# Antibody Fv variants against penicillinase repressor

The target, penicillinase repressor: MVCGKLEIDILNSFWNLIEENEDRDISIQDIVDDLSANGIDRAYTTIKTVMDRLTVKSILVRYKVGKKFFYKATMNRREMALDAVQSVAEQFFNGSHIEMMKFIEHECQHLLV

The starting Fv, with heavy (HC) and light (LC) chains each numbered sequentially: VH: QVQLVQSGAEVKKPGSSVKVSCKASGYSLSENDIHWVRQAPGQGLEWMGEIDPDDGIADYNQRFKGRVTITADESTSTAYMELSSLRSEDTAVYYCARAESINIFALGIWGQGTLVTVSS VL: DIVMTQTPLSLSVTPGQPASISCRSSQSLQGLFGTNYLHWYLQKPGQSPQLLIYEVSNRFSGVPDRFSGSGSGTDFTLKISRVEAEDVGVYYCMQDFDAPYTFGQGTKLEIK

This is the structural model for those sequences.
């Protein structure tokens, strides 16, 4: 089971919104509205709590424009995916990306469709 | 340093409402949400909801469906919880609480509690 | 709703002896980046709850080092290495991983 489903959903929302406009300021309400538009209805205070936790972990950065707080992701989708691949290689393949690639090639053909 | 001071005990009749206040003392209300938690006599703790005091957006435990309203008044540094259509099983101590700081989100600051007794 | 189950519900301890309280959640409390959103509170007789341990193992300010926490995922433990008279009260685990936030039933600690 994937831990932190809402964390992933929030990060995907950031990446999608940035793909539309790389320079936009992203608020909590922007994430709430984007998730809702994609069928994920979560309470404002829940999303705020998770975003602030991600900020403590340096996954997000919070900043001010005027008197209002906005957030920015410190890692793009590609960077996050690379970190995940490294973790899988370390956990299951003794850090060998070559052995991981062999496993994917031989055992996971059905996933390449 | 930050203290939460709640209003005094109340005795209410079934069907009425109660509004409990929670005033931040020492400093103004922070960016951290104010939470409400209740404890029926001899029972455990039950989370009721929370409010972001900066924009007034509140979210609720669905167990209290339409009976609870949480508000905040930044000018007086006070949050409020109102519970309507009171029943005897609403007899409890009601606490407000908030996170200690922006780096520790667990509820580190608690009000003294407000006993609400619902009896005919 | 995430159900939090504590064992035992009552504990009677001779002063100076250790105590251990278990808390289990109905689903993992571990976020994507490894943090488990599980906290421990003590409610002394006649008082408001007080935070002891946040995020599994971090002692809150002013909490004696005889209190420690451990665990991950769904299984968590609070330990008191040497129980003192002032430790009497009800201990609660609490999750704030996902709303509604929920508490365990409580473990009442008494002195023999």
């Amino acid at each position: 089971m994937v831990c932190g489903k809402l964390e992933i959903d929030i990060l995907n929302s950031f990446w999608n919104l940035i793909e539309e406009n790389e320079d936009r300021d992203i608020s909590i309400q922007d994430i709430v509205d984007d998730l809702s538009a994609n069928g994920i209805d979560r309470a404002y205070t829940t999303i705020k709590t998770v975003m602030d936790r991600l900020t403590v972990k340096s996954i997000l950065v919070r900043y001010k424009v005027g008197k209002k707080f906005f957030y920015k992701a410190t890692m793009n989708r590609r960077e996050m995916a690379l970190d995940a691949v490294q973790s899988v290689a370390e956990q299951f393949f003794n850090g060998s990306h070559i052995e991981m690639m062999k496993f994917i090639e031989h055992e996971c053909q059905h996933l390449l469709v | 340093q930050v203290q939460l001071v709640q209003s005094g005990a109340e005795v209410k009749k079934p069907g009425s409402s109660v509004k409990v206040s929670c005033k931040a003392s020492g400093y103004s209300l922070s960016e951290n949400d104010i939470h409400w938690v209740r404890q029926a006599p001899g029972q455990g703790l039950e989370w009721m909801g929370e409010i972001d005091p900066d924009d007034g957006i509140a979210d609720y435990n669905q167990r209290f469906k339409g009976r609870v309203t949480i508000t905040a008044d930044e000018s007086t540094s006070t949050a409020y919880m109102e519970l309507s259509s009171l029943r005897s099983e609403d007899t409890a101590v009601y606490y407000c609480a908030r996170a200690e700081s922006i780096n520790i989100f667990a509820l580190g600051i608690w009000g003294q509690g407000t006993l609400v007794t619902v009896s005919s | 709703d995430i159900v939090m189950t504590q064992t035992p519900l009552s504990l009677s301890v001779t002063p100076g002896q250790p105590a251990s309280i278990s808390c289990r959640s109905s689903q993992s409390l571990q976020g994507l980046f490894g943090t488990n959103y599980l906290h421990w509170y003590l409610q002394k007789p006649g008082q408001s709850p007080q935070l002891l341990i946040y995020e599994v193992s971090n002692r809150f300010s002013g909490v004696p080092d005889r209190f420690s926490g451990s665990g991950s995922g769904t299984d968590f433990t609070l330990k008191i290495s040497r129980v003192e008279a002032e430790d009497v009260g009800v201990y609660y685990c609490m999750q704030d991983f996902d709303a509604p936030y929920t508490f365990g039933q409580g473990t009442k600690l008494e002195i023999k």

All structures and effects on binding here are a prediction model's presumably sensible estimates, not measurements.

## LC Gln30 to Trp

What happens when LC Gln30 becomes Trp? The design ranks lower than the start. Gln only grazes target Cys3 and Gly4, and with Trp the binder cannot be placed reliably, so the contacts leave the drop unexplained.

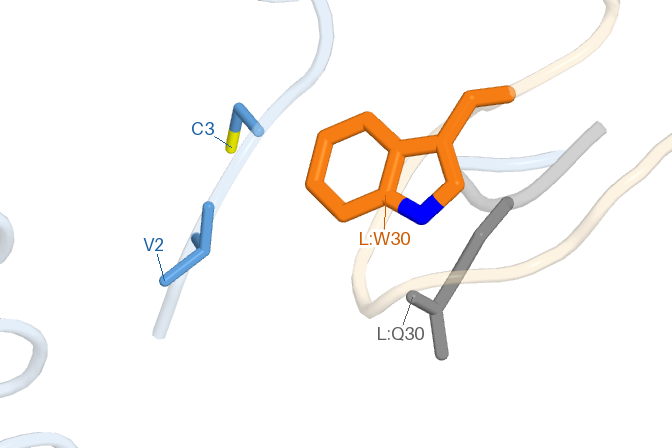
LC Gln30 (gray) to Trp (orange), with target Val2 and Cys3 in blue. The close-ups each come from a single predicted structure, whose polar contacts are dashed; the description keeps to bonds found in a majority of the models.

## LC Tyr37 to Glu

How does Glu fare in place of LC Tyr37? It scores below the start. Tyr rests against target Arg53, whereas the Glu variant has no dependable pose. An opposite charge is apparently no substitute for a ring against this arginine.

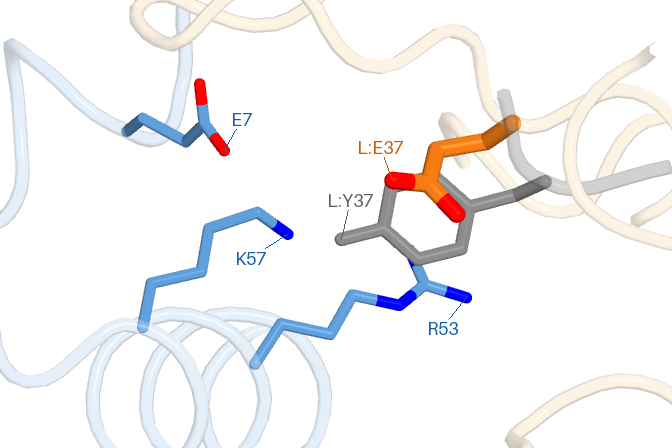
LC Tyr37 to Glu, with target Glu7, Arg53 and Lys57.

## LC Phe97 to Thr and LC Asp98 to Trp

What if LC Phe97 becomes Thr and LC Asp98 becomes Trp? The pair ranks far worse. Phe brushes target Gly4 and Arg53, and Asp forms a salt bridge with target Arg42; the new contacts are uncertain. Losing the bridge may matter, but this step cannot separate the edits.

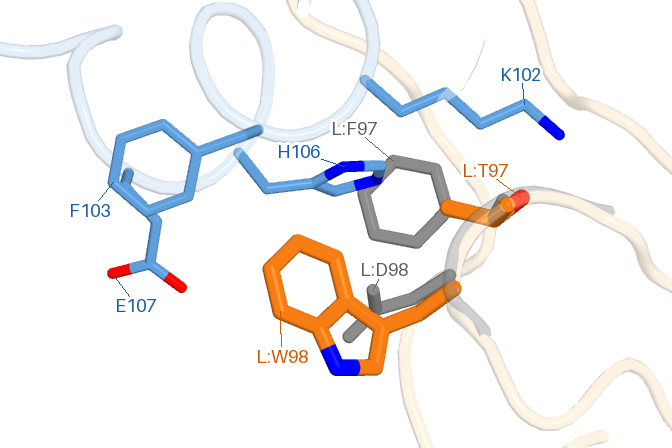
LC Phe97 to Thr and Asp98 to Trp, with target Lys102, Phe103, His106 and Glu107, the old binder overlaid on the new pose.

## HC Asp59 to Val

Does Val suit the place of HC Asp59? Predicted binding is sharply reduced. Asp lies against target Ala43 and Thr45, hydrogen bonding to the threonine's side chain and backbone. Val's side chain can make neither bond, which may be why no convincing pose emerges.

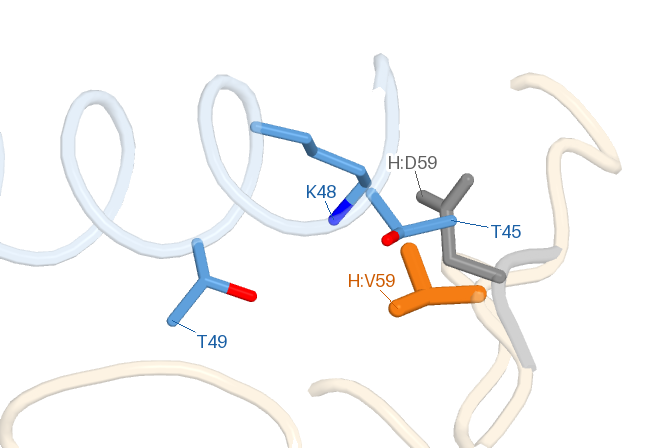
HC Asp59 to Val, with target Thr45, Lys48 and Thr49, the old binder overlaid on the new pose.

## HC Asp33 to Trp

What does changing HC Asp33 to Trp do? The design scores far below the start, still the running best. Asp forms a salt bridge with target Lys48, while Trp leaves the binder's placement in doubt. Lost charge and added bulk could both contribute.

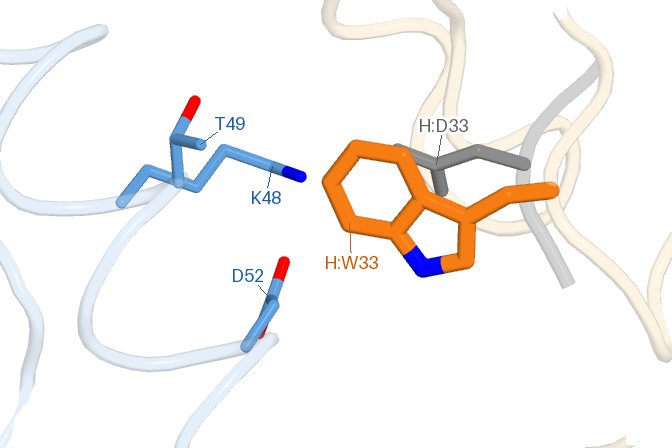
HC Asp33 to Trp, with target Lys48, Thr49 and Asp52, the old binder overlaid on the new pose.

## LC Gly31 to Asp

How does the design respond when LC Gly31 becomes Asp? It ranks higher and becomes the running best. Gly hardly meets target Gly4 and Glu7, but Asp forms a salt bridge with target Lys57, which seems to outweigh sitting near the like charge of Glu7. LC Tyr37 also gains a hydrogen bond to that lysine, and LC Phe33 now touches target Glu7.

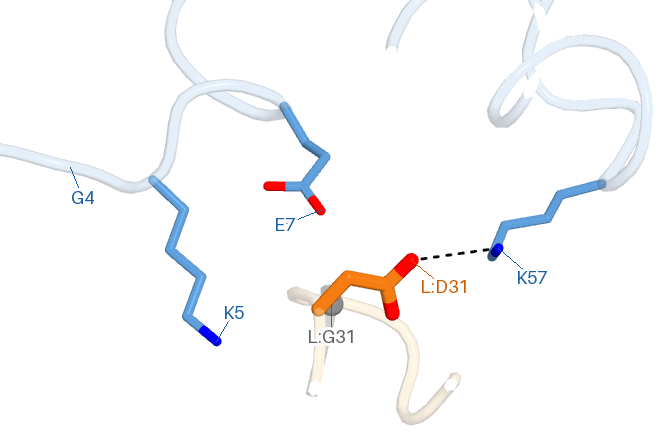
LC Gly31 to Asp, with target Gly4, Lys5, Glu7 and Lys57.

## HC Phe105 to Met

What comes of replacing HC Phe105 with Met? Predicted binding is improved, and the edit is kept. Met retains Phe's contacts with target Asp52, Arg53 and Val56 and adds Thr49, although LC Leu32 loses its backbone hydrogen bond to target Glu7. A flexible chain may follow this helix better than a rigid ring.

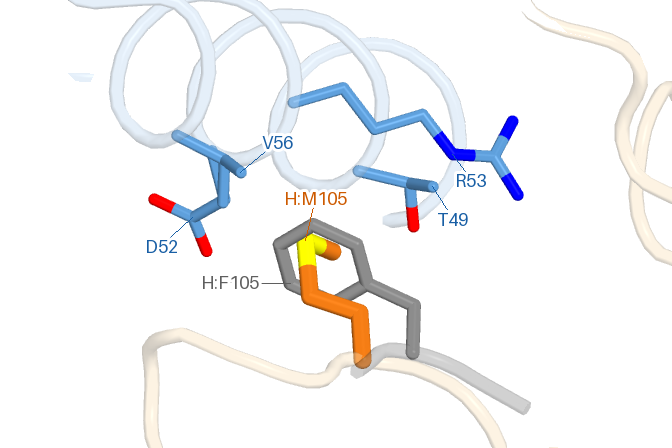
HC Phe105 to Met, with target Thr49, Asp52, Arg53 and Val56.

## HC Ile57 to Thr and LC Phe33 to Arg

Where do HC Ile57 to Thr and LC Phe33 to Arg leave the design? It scores far below the running best. Thr touches target Tyr44 as Ile does. Arg gains a salt bridge with target Asp83 and stays against Lys57 and Ile59, but gives up Phe's contacts with Glu7, Leu54 and Met80. LC Thr35 also loses its hydrogen bond to target Lys57. Poorer hydrophobic packing is a plausible cause, though neither edit is tested alone.

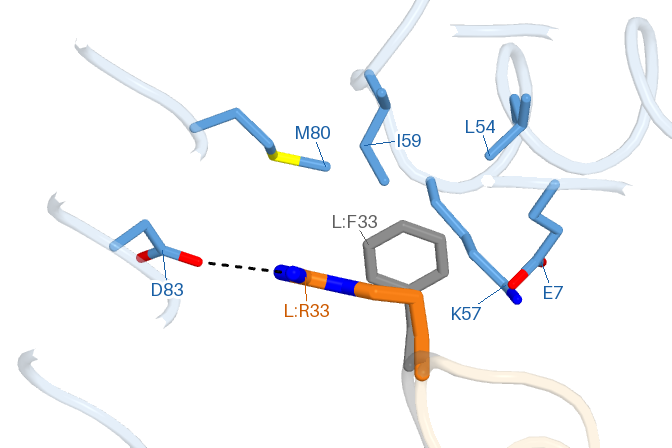
LC Phe33 to Arg, with target Glu7, Leu54, Lys57, Ile59, Met80 and Asp83.

## HC Asp52 to Gly and LC Thr35 to Gln

What if HC Asp52 becomes Gly while LC Thr35 becomes Gln? The modelled interaction gets weaker. Gly forfeits a hydrogen bond to target Tyr44 and a salt bridge with target Lys48, and Gln loses Thr's hydrogen bond to target Lys57. HC Asp54 and Asp55 now pair with Lys48, seemingly without making up for the combined losses.

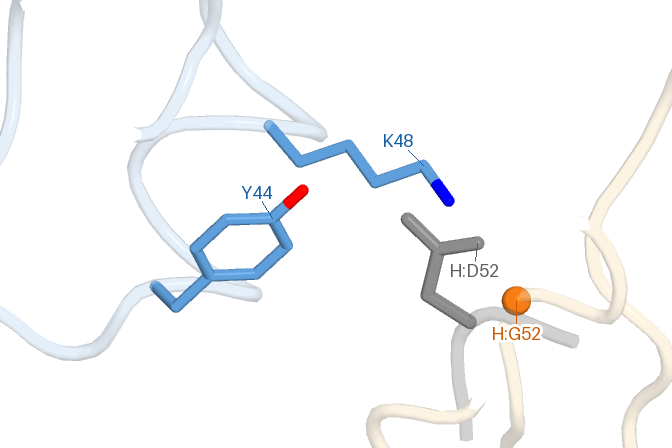
HC Asp52 to Gly, with target Tyr44 and Lys48.

## HC Met105 to Tyr

How does Tyr compare with HC Met105? It ranks worse, so Met stays. Tyr keeps the contact with target Thr49 but loses Asp52, Arg53 and Val56. As with Phe, a ring appears to fit this surface less well.

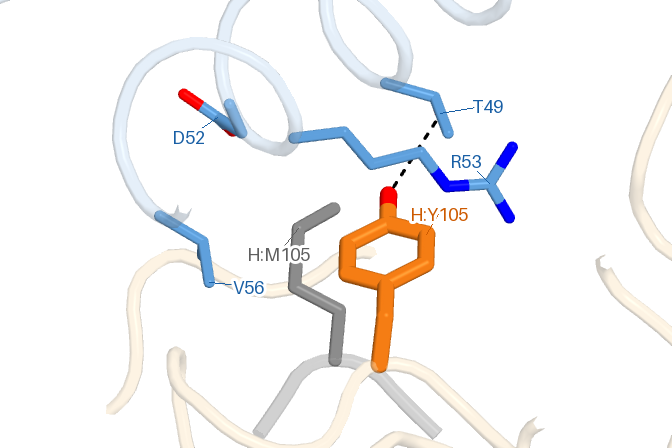
HC Met105 to Tyr, with target Thr49, Asp52, Arg53 and Val56.

## LC Asp96 to Ser

What follows from changing LC Asp96 to Ser? The modelled interaction gets much weaker. The backbone hydrogen bond to target Arg53 survives, but the salt bridge does not. The pose shifts, and HC Glu50 loses its hold on target Thr45, suggesting that the charge pair helps position the whole Fv.

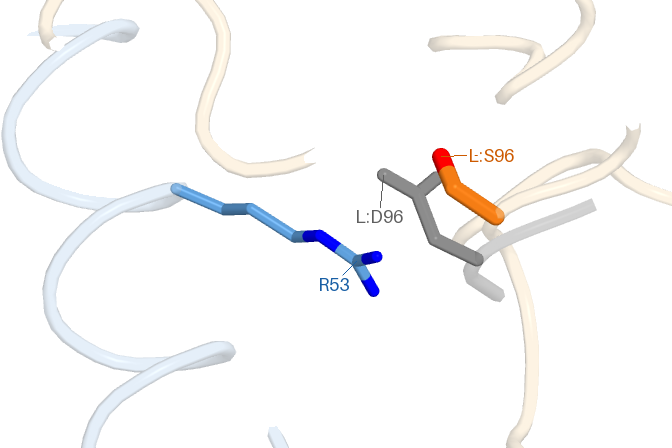
LC Asp96 to Ser, with target Arg53.

## LC Leu32 to Ala and LC Tyr37 to Met

How do LC Leu32 to Ala and LC Tyr37 to Met fare together? They rank far lower. Leu lies against target Gly4, Glu7 and Ile8, whereas Ala meets Cys3 and Glu7. Met still touches target Arg53 but lacks Tyr's hydrogen bond to Lys57. Either edit could be responsible, and new contacts from HC Asp54 to target Lys68 and Phe69 apparently do not compensate.

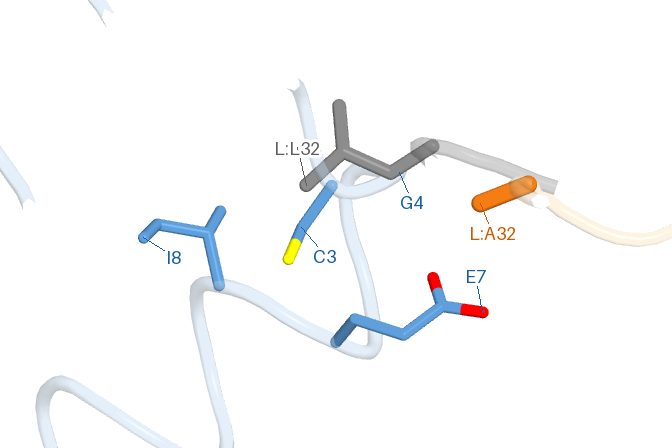
LC Leu32 to Ala, with target Cys3, Gly4, Glu7 and Ile8.

## HC Asn103 to Gln and LC Ala99 to Gln

What happens when HC Asn103 and LC Ala99 both become Gln? The design scores above the running best, and both edits are kept. HC residue 103 skims target Val56 before and after. LC Ala99 scarcely reaches target Thr46, but Gln hydrogen bonds to target Thr45, while HC Glu50 loses its own bond there. That exchange may help, though this step isolates neither edit.

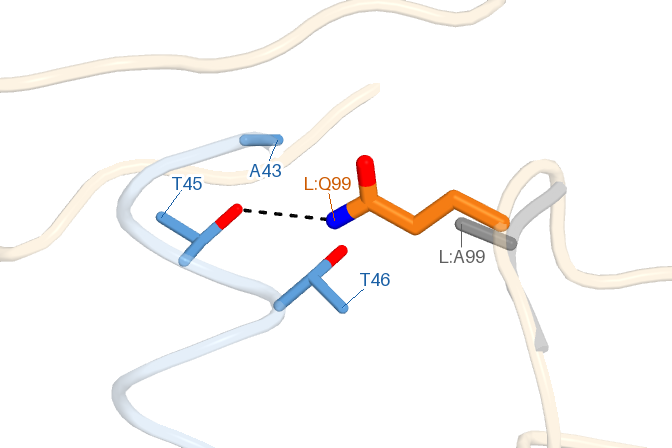
LC Ala99 to Gln, with target Ala43, Thr45 and Thr46.

## LC Asp96 to Tyr

What does Tyr do in place of LC Asp96? Predicted binding is greatly reduced. Asp holds target Arg53 through a salt bridge and a backbone hydrogen bond, and Tyr yields no trustworthy pose. Together with the Ser result, this points to a need for negative charge.

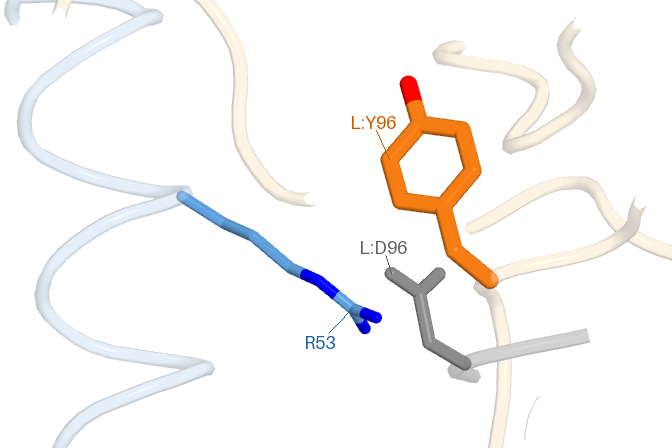
LC Asp96 to Tyr, with target Arg53.

## LC Tyr101 to Asn

What is the effect of turning LC Tyr101 into Asn? The design ranks about the same, and the running best keeps Tyr. The ring only brushes target Thr49 and Asn makes no lasting contact, so this position probably contributes little.

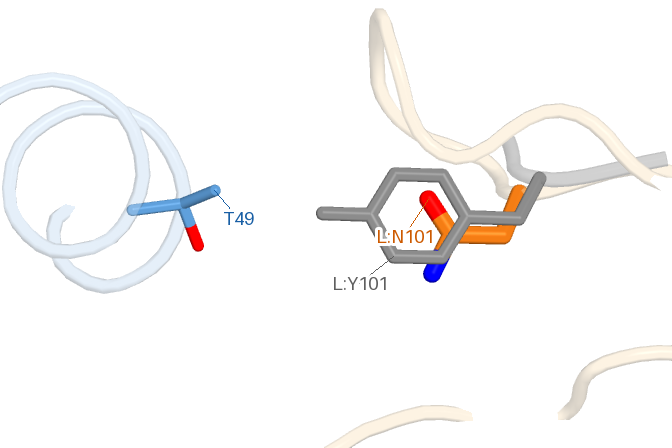
LC Tyr101 to Asn, with target Thr49.

## The resulting design and what the predictions favor

The best design overall carries LC Gly31 to Asp, HC Phe105 to Met, HC Asn103 to Gln and LC Ala99 to Gln. It ranks far higher than the start, and its interface is predicted with moderate confidence.

Its sequence: VH: QVQLVQSGAEVKKPGSSVKVSCKASGYSLSENDIHWVRQAPGQGLEWMGEIDPDDGIADYNQRFKGRVTITADESTSTAYMELSSLRSEDTAVYYCARAESIQIMALGIWGQGTLVTVSS VL: DIVMTQTPLSLSVTPGQPASISCRSSQSLQDLFGTNYLHWYLQKPGQSPQLLIYEVSNRFSGVPDRFSGSGSGTDFTLKISRVEAEDVGVYYCMQDFDQPYTFGQGTKLEIK

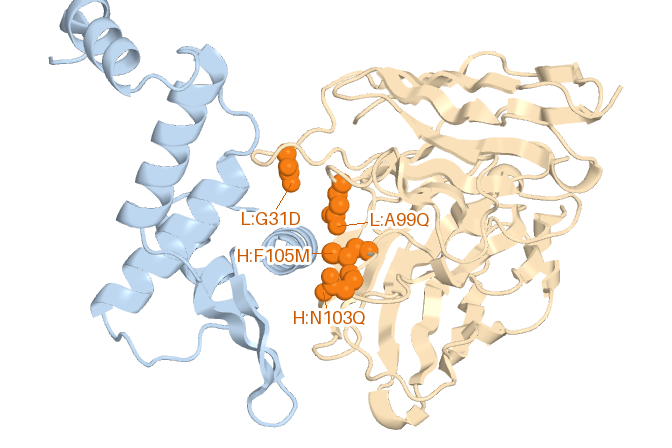
The final complex, with the target pale blue, the binder pale orange and side chains that differ from the start as orange spheres.

The predictions favor acidic side chains facing the target's basic helix residues: HC Asp33 at Lys48, LC Asp96 at Arg53 and LC Asp31 at Lys57. Paired edits suggest the same, less firmly, for HC Asp52 at target Lys48 and LC Asp98 at target Arg42. Target Thr45 prefers hydrogen-bonding partners, namely HC Asp59 and perhaps LC Gln99.

For packing, the predictions favor flexible Met at HC 105 and Tyr at LC 37, both against target Arg53. They probably also favor sizeable hydrophobic residues at LC 32, against target Ile8, and at LC 33, against target Leu54, Ile59 and Met80. They argue against rings at HC 105, Trp at LC 30, trading packing residues for charged ones and, above all, replacing the anchoring aspartates with neutral side chains, small or large.